A helical minibinder against an HPr family phosphocarrier protein

A phenylalanine at the start of a helix marks the binding site on this target, the HPr family phosphocarrier protein of an Oscillospiraceae bacterium. Flanked by a serine and an isoleucine, it offers a binder both an aromatic ring and an accessible stretch of backbone.

The target sequence is: MKEFNIAIRSFQEVQEFVSVATVQPFQVMVGNDVQLVNAKSFIGMVSLDYSRPLRVLCDCDGDGFQNFRHQASRFLA

The starting minibinder, 94 residues long, is: MPSKEELLKKLEEKLEEIDKLAFKAFVSKDVKAIKKLLKKLKKLYKRTQKVVKILEENDDEEVLKKAEKFLKILENAEKVLKEYFEELKEEEKQ

Structure prediction before any mutation:
Amino acid sequence: MKEFNIAIRSFQEVQEFVSVATVQPFQVMVGNDVQLVNAKSFIGMVSLDYSRPLRVLCDCDGDGFQNFRHQASRFLA
Amino acid sequence: MPSKEELLKKLEEKLEEIDKLAFKAFVSKDVKAIKKLLKKLKKLYKRTQKVVKILEENDDEEVLKKAEKFLKILENAEKVLKEYFEELKEEEKQ
């Protein structure tokens, strides 16, 4: 899996990130060593602890990864 | 009697149903819809507690761990969403 880190600072940014993730044609997971959730699940994403570093894990090829990371660029940590 | 994996799958399917409606309701700040969804989320949490107790009796550690993580997701999400819901209600009063 390919990965990048994110920082999300508000409830609205959670909504915005989910909107970007939900349109991707591949599996996206977000989490840490404690909890891993489906990034396309609003409830799952809301349940995460944003005071800790979060990783985004993408089950995709290099083109899909670069496109998604670009669309999510405002959240990059 | 449903298998332990089926019990967990049914909980996950129910969350998917709630999730589809929740995102739309919260994005649109639809206070009435959010209130209904929080009630559904609480009901799912209580059902998940019952499933966890069943799994503890059967010593299936892997499925139990998954159910406990699912329970934690529901607990955390309900807390955050309820807090946001109360903020939305205060904004309507202004």
């Amino acid at each position: 899996m390919k990965e990048f880190n994110i920082a999300i600072r508000s409830f609205q940014e959670v909504q915005e990130f989910v909107s970007v993730a939900t349109v991707q044609p591949f599996q996206v997971m977000v989490g840490n060593d404690v909890q891993l959730v489906n990034a396309k699940s609003f409830i799952g994403m809301v349940s995460l602890d944003y005071s800790r570093p979060l990783r985004v894990l993408c089950d995709c090829d290099g083109d899909g990864f670069q496109n998604f990371r670009h669309q999510a660029s405002r959240f990059l940590a | 009697m449903p298998s332990k994996e089926e019990l967990l799958k049914k909980l996950e399917e129910k969350l998917e149903e709630i999730d589809k409606l929740a995102f739309k309701a919260f994005v649109s700040k639809d206070v009435k819809a959010i209130k209904k969804l929080l009630k559904k989320l609480k009901k799912l949490y209580k059902r998940t507690q019952k499933v966890v107790k069943i799994l503890e009796e059967n010593d299936d550690e892997e499925v139990l761990k998954k159910a406990e993580k699912f329970l934690k997701i529901l607990e955390n999400a309900e807390k955050v969403l309820k807090e946001y819901f109360e903020e939305l209600k205060e904004e309507e009063k202004q």

That phenylalanine is target F42, and the binder meets it with its first and third helices. Each trial mutates the parent, meaning the best design so far. All structures are modelled, and every effect on binding is a computed judgment of the interface rather than a measurement.

The first trial makes L15→I in the binder's first helix, and predicted affinity is much lower. Leucine rests against target I43, whereas isoleucine finds no lasting contact, and binder A77 and L81 lose touch with target S47 and F11, respectively. The two side chains are isomers, so shape is the likely cause.

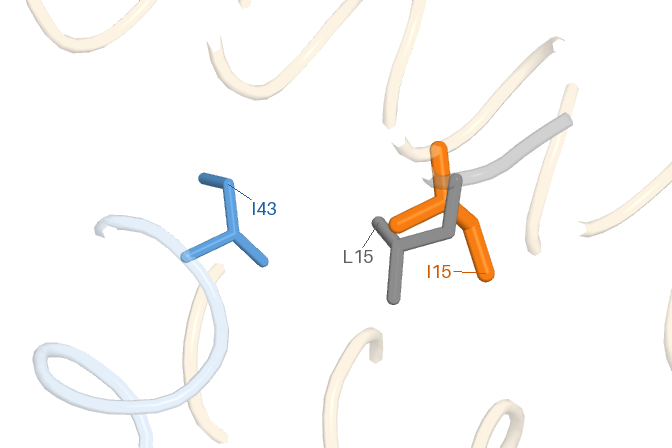
L15→I beside target I43, with the old side chain gray, the new one orange and the target blue. Here and below, any dashes link polar atoms that lie close in one sampled model; the discussion ignores those that don't recur across predictions.

Further along that helix, V27→I is predicted to be tolerated, with no clear gain. Valine only grazes target Q15, and isoleucine grazes target Q15 and S19. The backbone of binder F26 gains a hydrogen bond to target Q15, to little apparent effect, and the parent is kept.

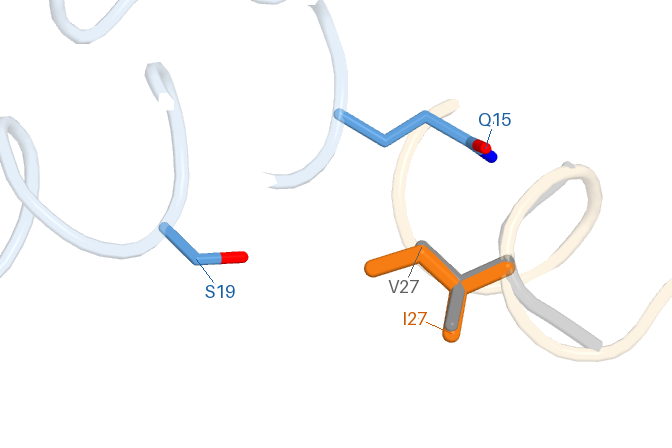
V27→I with target Q15 and S19.

L15→D/D19→Q/F23→Y lowers predicted affinity sharply. In the parent, binder D19 hydrogen bonds to target S41 and the backbone of F42 and I43, a natural role for a carboxylate at a helix start, where amide NH groups lack partners. In the variant, binder D15 takes over those bonds from one turn away, and the pose shifts. Binder Y23 keeps only target Q15 of the phenylalanine's partners, and binder N76 loses its bond to the backbone of target S47. Moving the aspartate may pull the interface out of register.

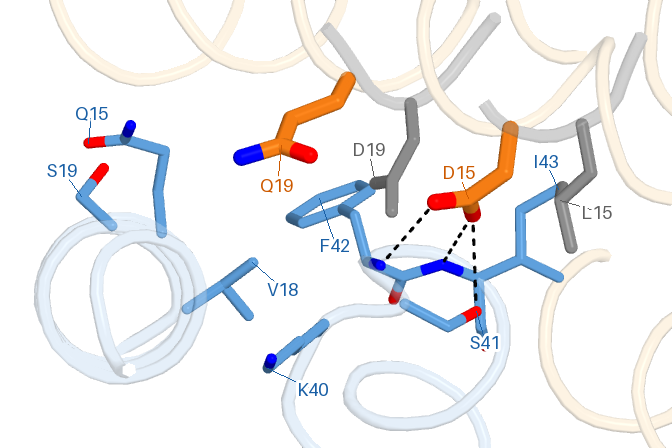
D19→Q and L15→D near target S41, F42 and I43, with the old binder laid onto the new pose.

The next trial, D19→S/I73→H/V80→M, is predicted to be severely damaging. It replaces the hydrogen-bonding aspartate and two third-helix residues: I73, which lies against target Q35, V37 and S47, and V80, which meets target F11 and V46. No reliable bound arrangement emerges, and the blame cannot be divided.

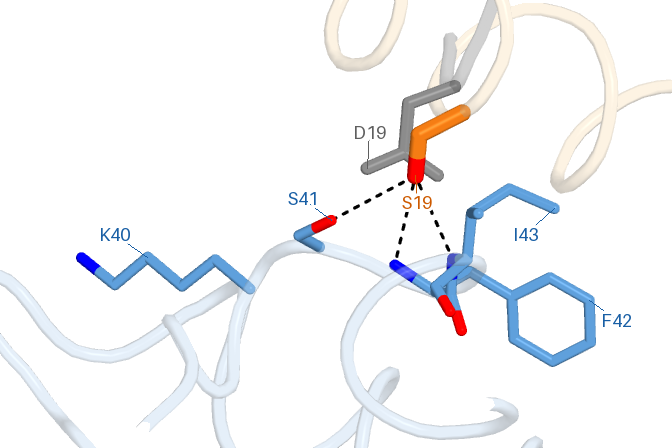
D19→S with target K40, S41, F42 and I43.

Predicted affinity is lower for F26→I/I73→M/L81→F. Binder I26 still touches target F11 and F42, binder M73 keeps target S47 but trades Q35 and V37 for G44, and binder F81 adds target I43 to the leucine's partners. Meanwhile, binder F23 and A77 lose contact with target V18 and S47, respectively. The new side chains are all nonpolar, so a poorer fit is the likely cause, though no single mutation can be blamed.

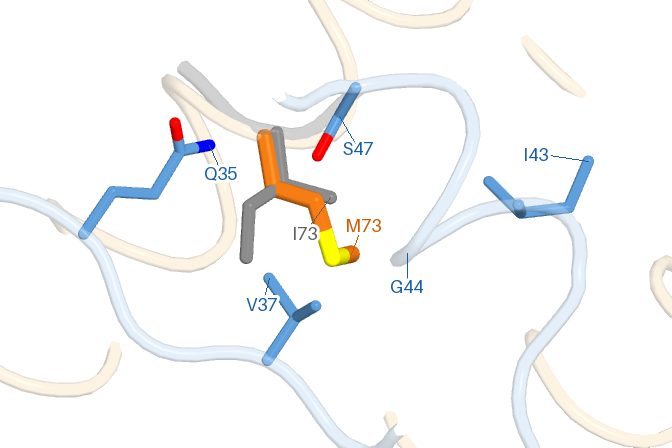
I73→M with target Q35, V37, I43, G44 and S47.

With A77→Q alone, predicted affinity is far lower. The alanine, on the third helix, sits against target S47, while the glutamine variant cannot be placed on the target with confidence. The space probably fits a methyl group and little more.

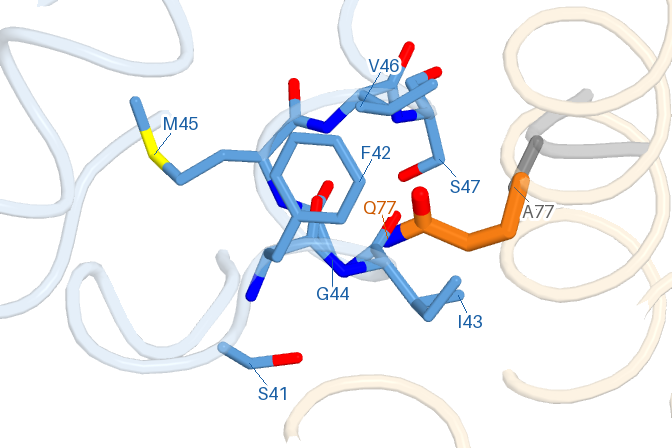
A77→Q laid onto the earlier pose, beside target S41 through S47.

Y84→I, later in the third helix, gives higher predicted affinity. Both side chains contact target F11, and binder V80 gives up its own contact with that ring. A compact aliphatic group may suit this spot better than a phenol, though the contacts alone do not explain the gain. This variant becomes the parent.

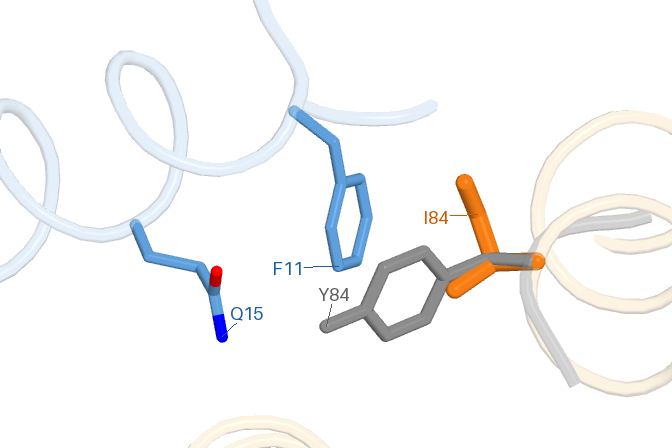
Y84→I with target F11 and Q15.

The mutation F23→W leaves predicted affinity about the same. In this parent, the phenylalanine covers target Q15, V18 and F42. Tryptophan keeps these and reaches target S19, while binder A22 picks up target I43. The patch seems to have room for a larger ring without rewarding it, and phenylalanine stays.

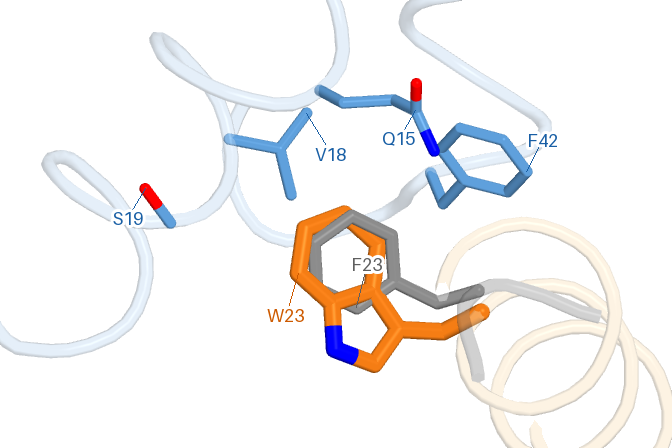
F23→W with target Q15, V18, S19 and F42.

Combined as L15→E/F23→W/K72→Y, the next mutations are predicted to be very damaging. Binder E15 abandons the leucine's contact with target I43 and hydrogen bonds to target S41, which binder D19 ceases to do. Binder Y72 adds a contact with target Q35, but binder N76 loses its bond to target S47. Since the tryptophan is tolerated alone, suspicion falls on the other two, perhaps on glutamate competing with the aspartate.

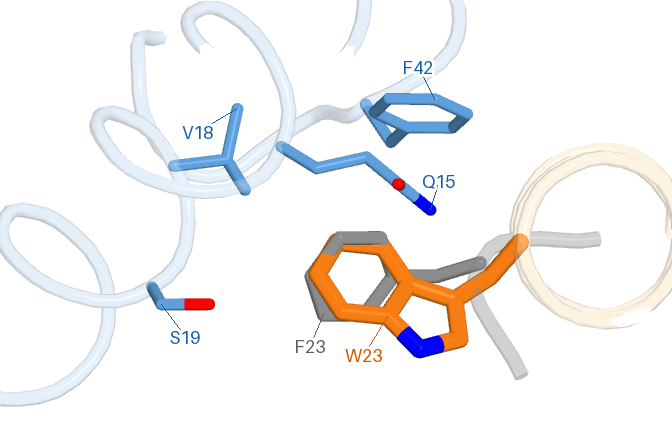
F23→W within the triple mutant, with target Q15, V18, S19 and F42.

Predicted affinity falls steeply with D19→W. The aspartate's bonds to target S41, F42 and I43 give way to a model with no dependable pose. This trial isolates the position, and suggests that a bulky indole cannot replace a small hydrogen bond acceptor at the helix start.

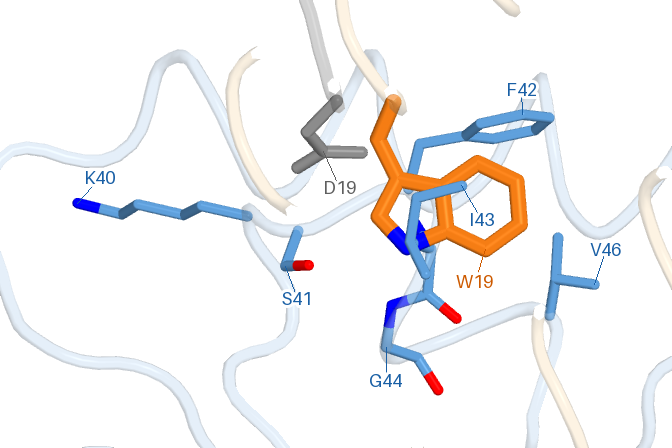
D19→W laid onto the earlier pose, near target S41, F42 and I43.

F26→M, in the first helix, is predicted to be highly damaging. Methionine touches target F11 and F42 as phenylalanine does, yet binder D19 and L81 both stop packing against target F42. A rigid ring plausibly organizes this aromatic cluster in a way that a flexible chain cannot.

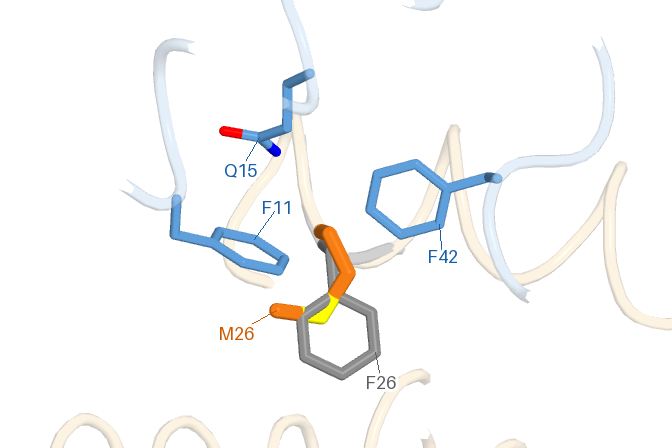
F26→M with target F11, Q15 and F42.

For F26→A/I84→Y/F85→Y, predicted affinity is much lower. Binder A26 still meets target F11 and F42, binder Y84 meets target F11, and position 85 stays off the interface. Binder D19 and L81 again lose their packing with target F42, which points to the missing ring at 26, although undoing the earlier mutation at 84 may contribute.

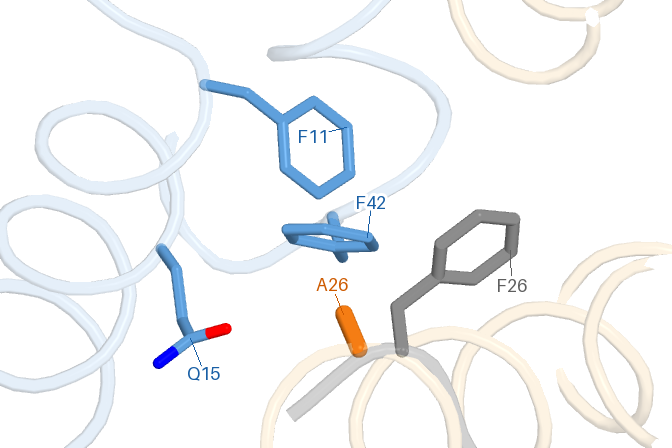
F26→A with target F11, Q15 and F42.

D19→L/F23→S/A77→R brings a large drop in predicted affinity, and the binder's placement becomes uncertain. Leucine cannot accept the aspartate's hydrogen bonds, serine offers little to cover target V18 and F42, and arginine adds bulk where alanine adjoins target I43 and S47. Any of these could be responsible.

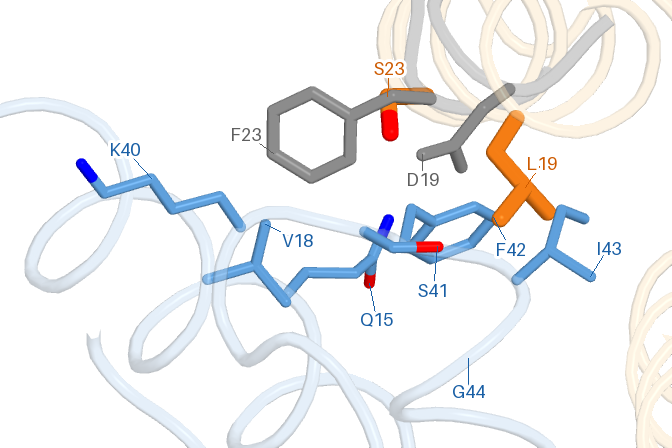
D19→L and F23→S laid onto the earlier pose, near target Q15, V18, S41, F42 and I43.

The trial of L15→I/I73→Y/I84→Y is predicted to be strongly damaging. The parent's residues contact target I43, V37, S47 and F11, but the variant has no trustworthy pose. Isoleucine at 15 and tyrosine at 84 are each disfavored in single comparisons, so little can be learned about tyrosine at 73.

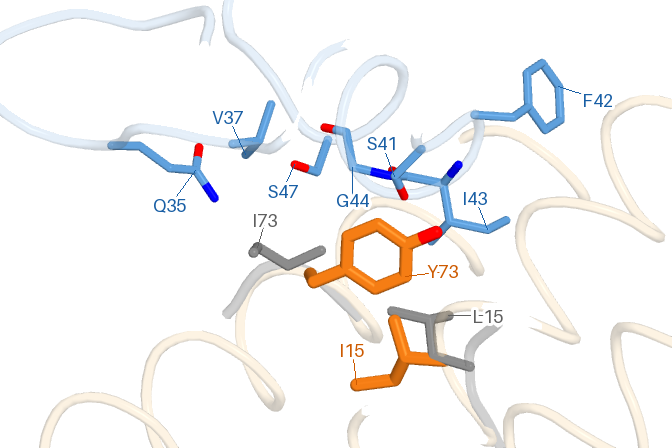
I73→Y and L15→I laid onto the earlier pose, near target Q35, V37, I43 and S47.

With D19→S/N76→Y/I84→S, predicted affinity is far below the parent's. The serine at binder position 19 keeps the bonds to the backbone of target F42 and I43, while the bond to target S41 passes to binder E16. Binder Y76 touches target S47 without the asparagine's hydrogen bond, and binder S84 offers target F11 little nonpolar surface. Several losses may be adding up.

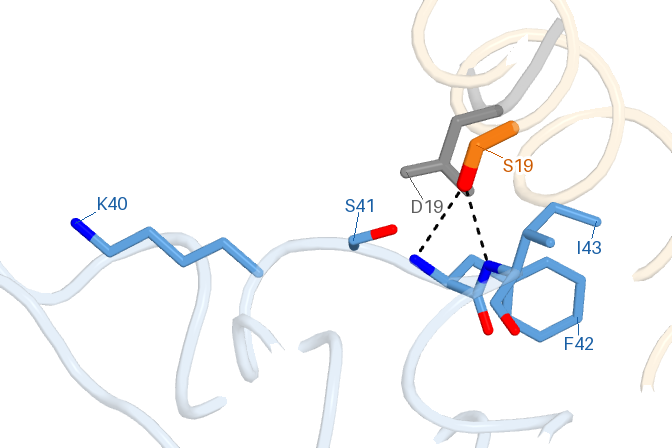
D19→S beside target K40, S41, F42 and I43.

L7→I/E17→K/V27→E, all in the first helix, is predicted to be advantageous. Positions 7 and 17 make no sustained target contact before or after. At 27, a valine that merely brushes target Q15 becomes a glutamate hydrogen bonded to target S19. That bond is the most visible explanation, but no variant isolates it, and effects within the binder may matter too. All three mutations are carried forward.

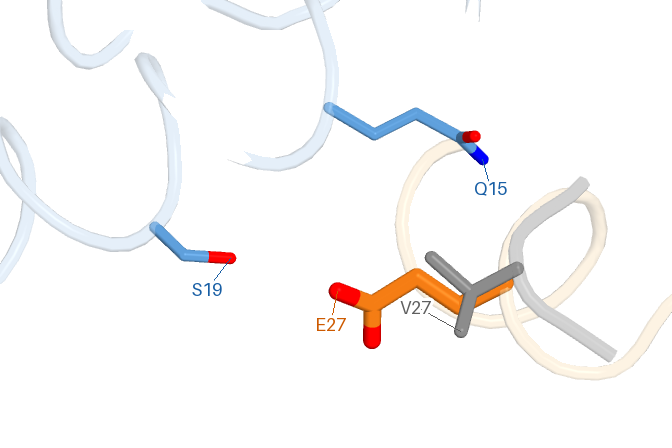
V27→E with target Q15 and S19.

After K9→E, predicted affinity is essentially unchanged. Neither side chain at this first-helix position engages the target, which probably explains why reversing the charge matters so little. The lysine is retained.

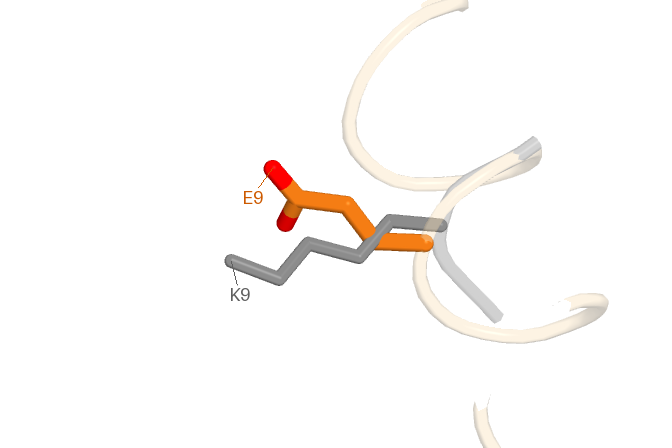
K9→E, with no target residue near enough to draw.

D19→Y/A22→Q/N76→Y makes predicted affinity much lower, and no convincing complex is modelled. The mutations remove the side chains that bond to the target backbone at F42, I43 and S47, and enlarge an alanine lying against target F42. Lost hydrogen bonds and crowding are both plausible causes.

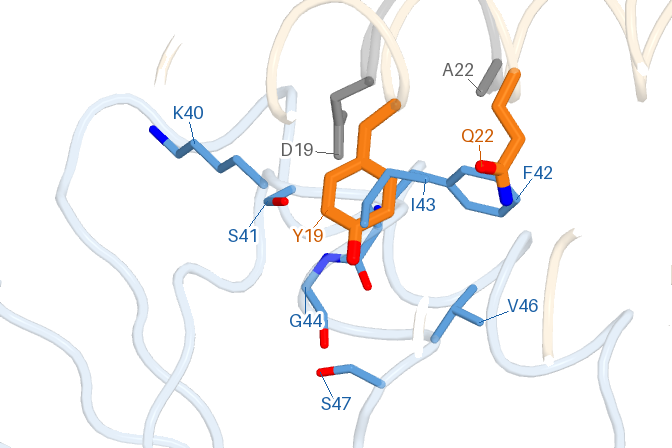
D19→Y and A22→Q laid onto the earlier pose, near target S41, F42 and I43.

The best design overall carries L7→I/E17→K/V27→E/Y84→I. Its interface is modelled with confidence, and its predicted affinity is far higher than that of the starting design.

Its sequence is: MPSKEEILKKLEEKLEKIDKLAFKAFESKDVKAIKKLLKKLKKLYKRTQKVVKILEENDDEEVLKKAEKFLKILENAEKVLKEIFEELKEEEKQ

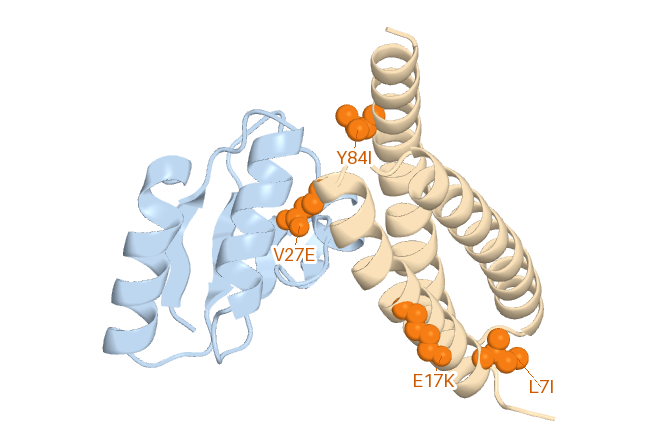
The final complex, with the target pale blue, the binder pale orange and the side chains that differ from the start as orange spheres.

Against this target, the predictions favor an aspartate at binder position 19, bonded to target S41 and the backbone of F42 and I43. Around it they favor well-fitted nonpolar groups: leucine at 15 on target I43, an aromatic ring at 23 over target V18 and F42, phenylalanine at 26 and leucine at 81 against target F11 and F42, and isoleucine rather than tyrosine at 84. The best design also bonds to target S47 through asparagine at 76 and to target S19 through glutamate at 27, though these residues, like the leucine at 81, are never tested alone. The predictions argue against replacing or relocating the aspartate, putting isoleucine at 15, removing the ring at 26, or placing a long side chain at 77, where alanine lies close against the target.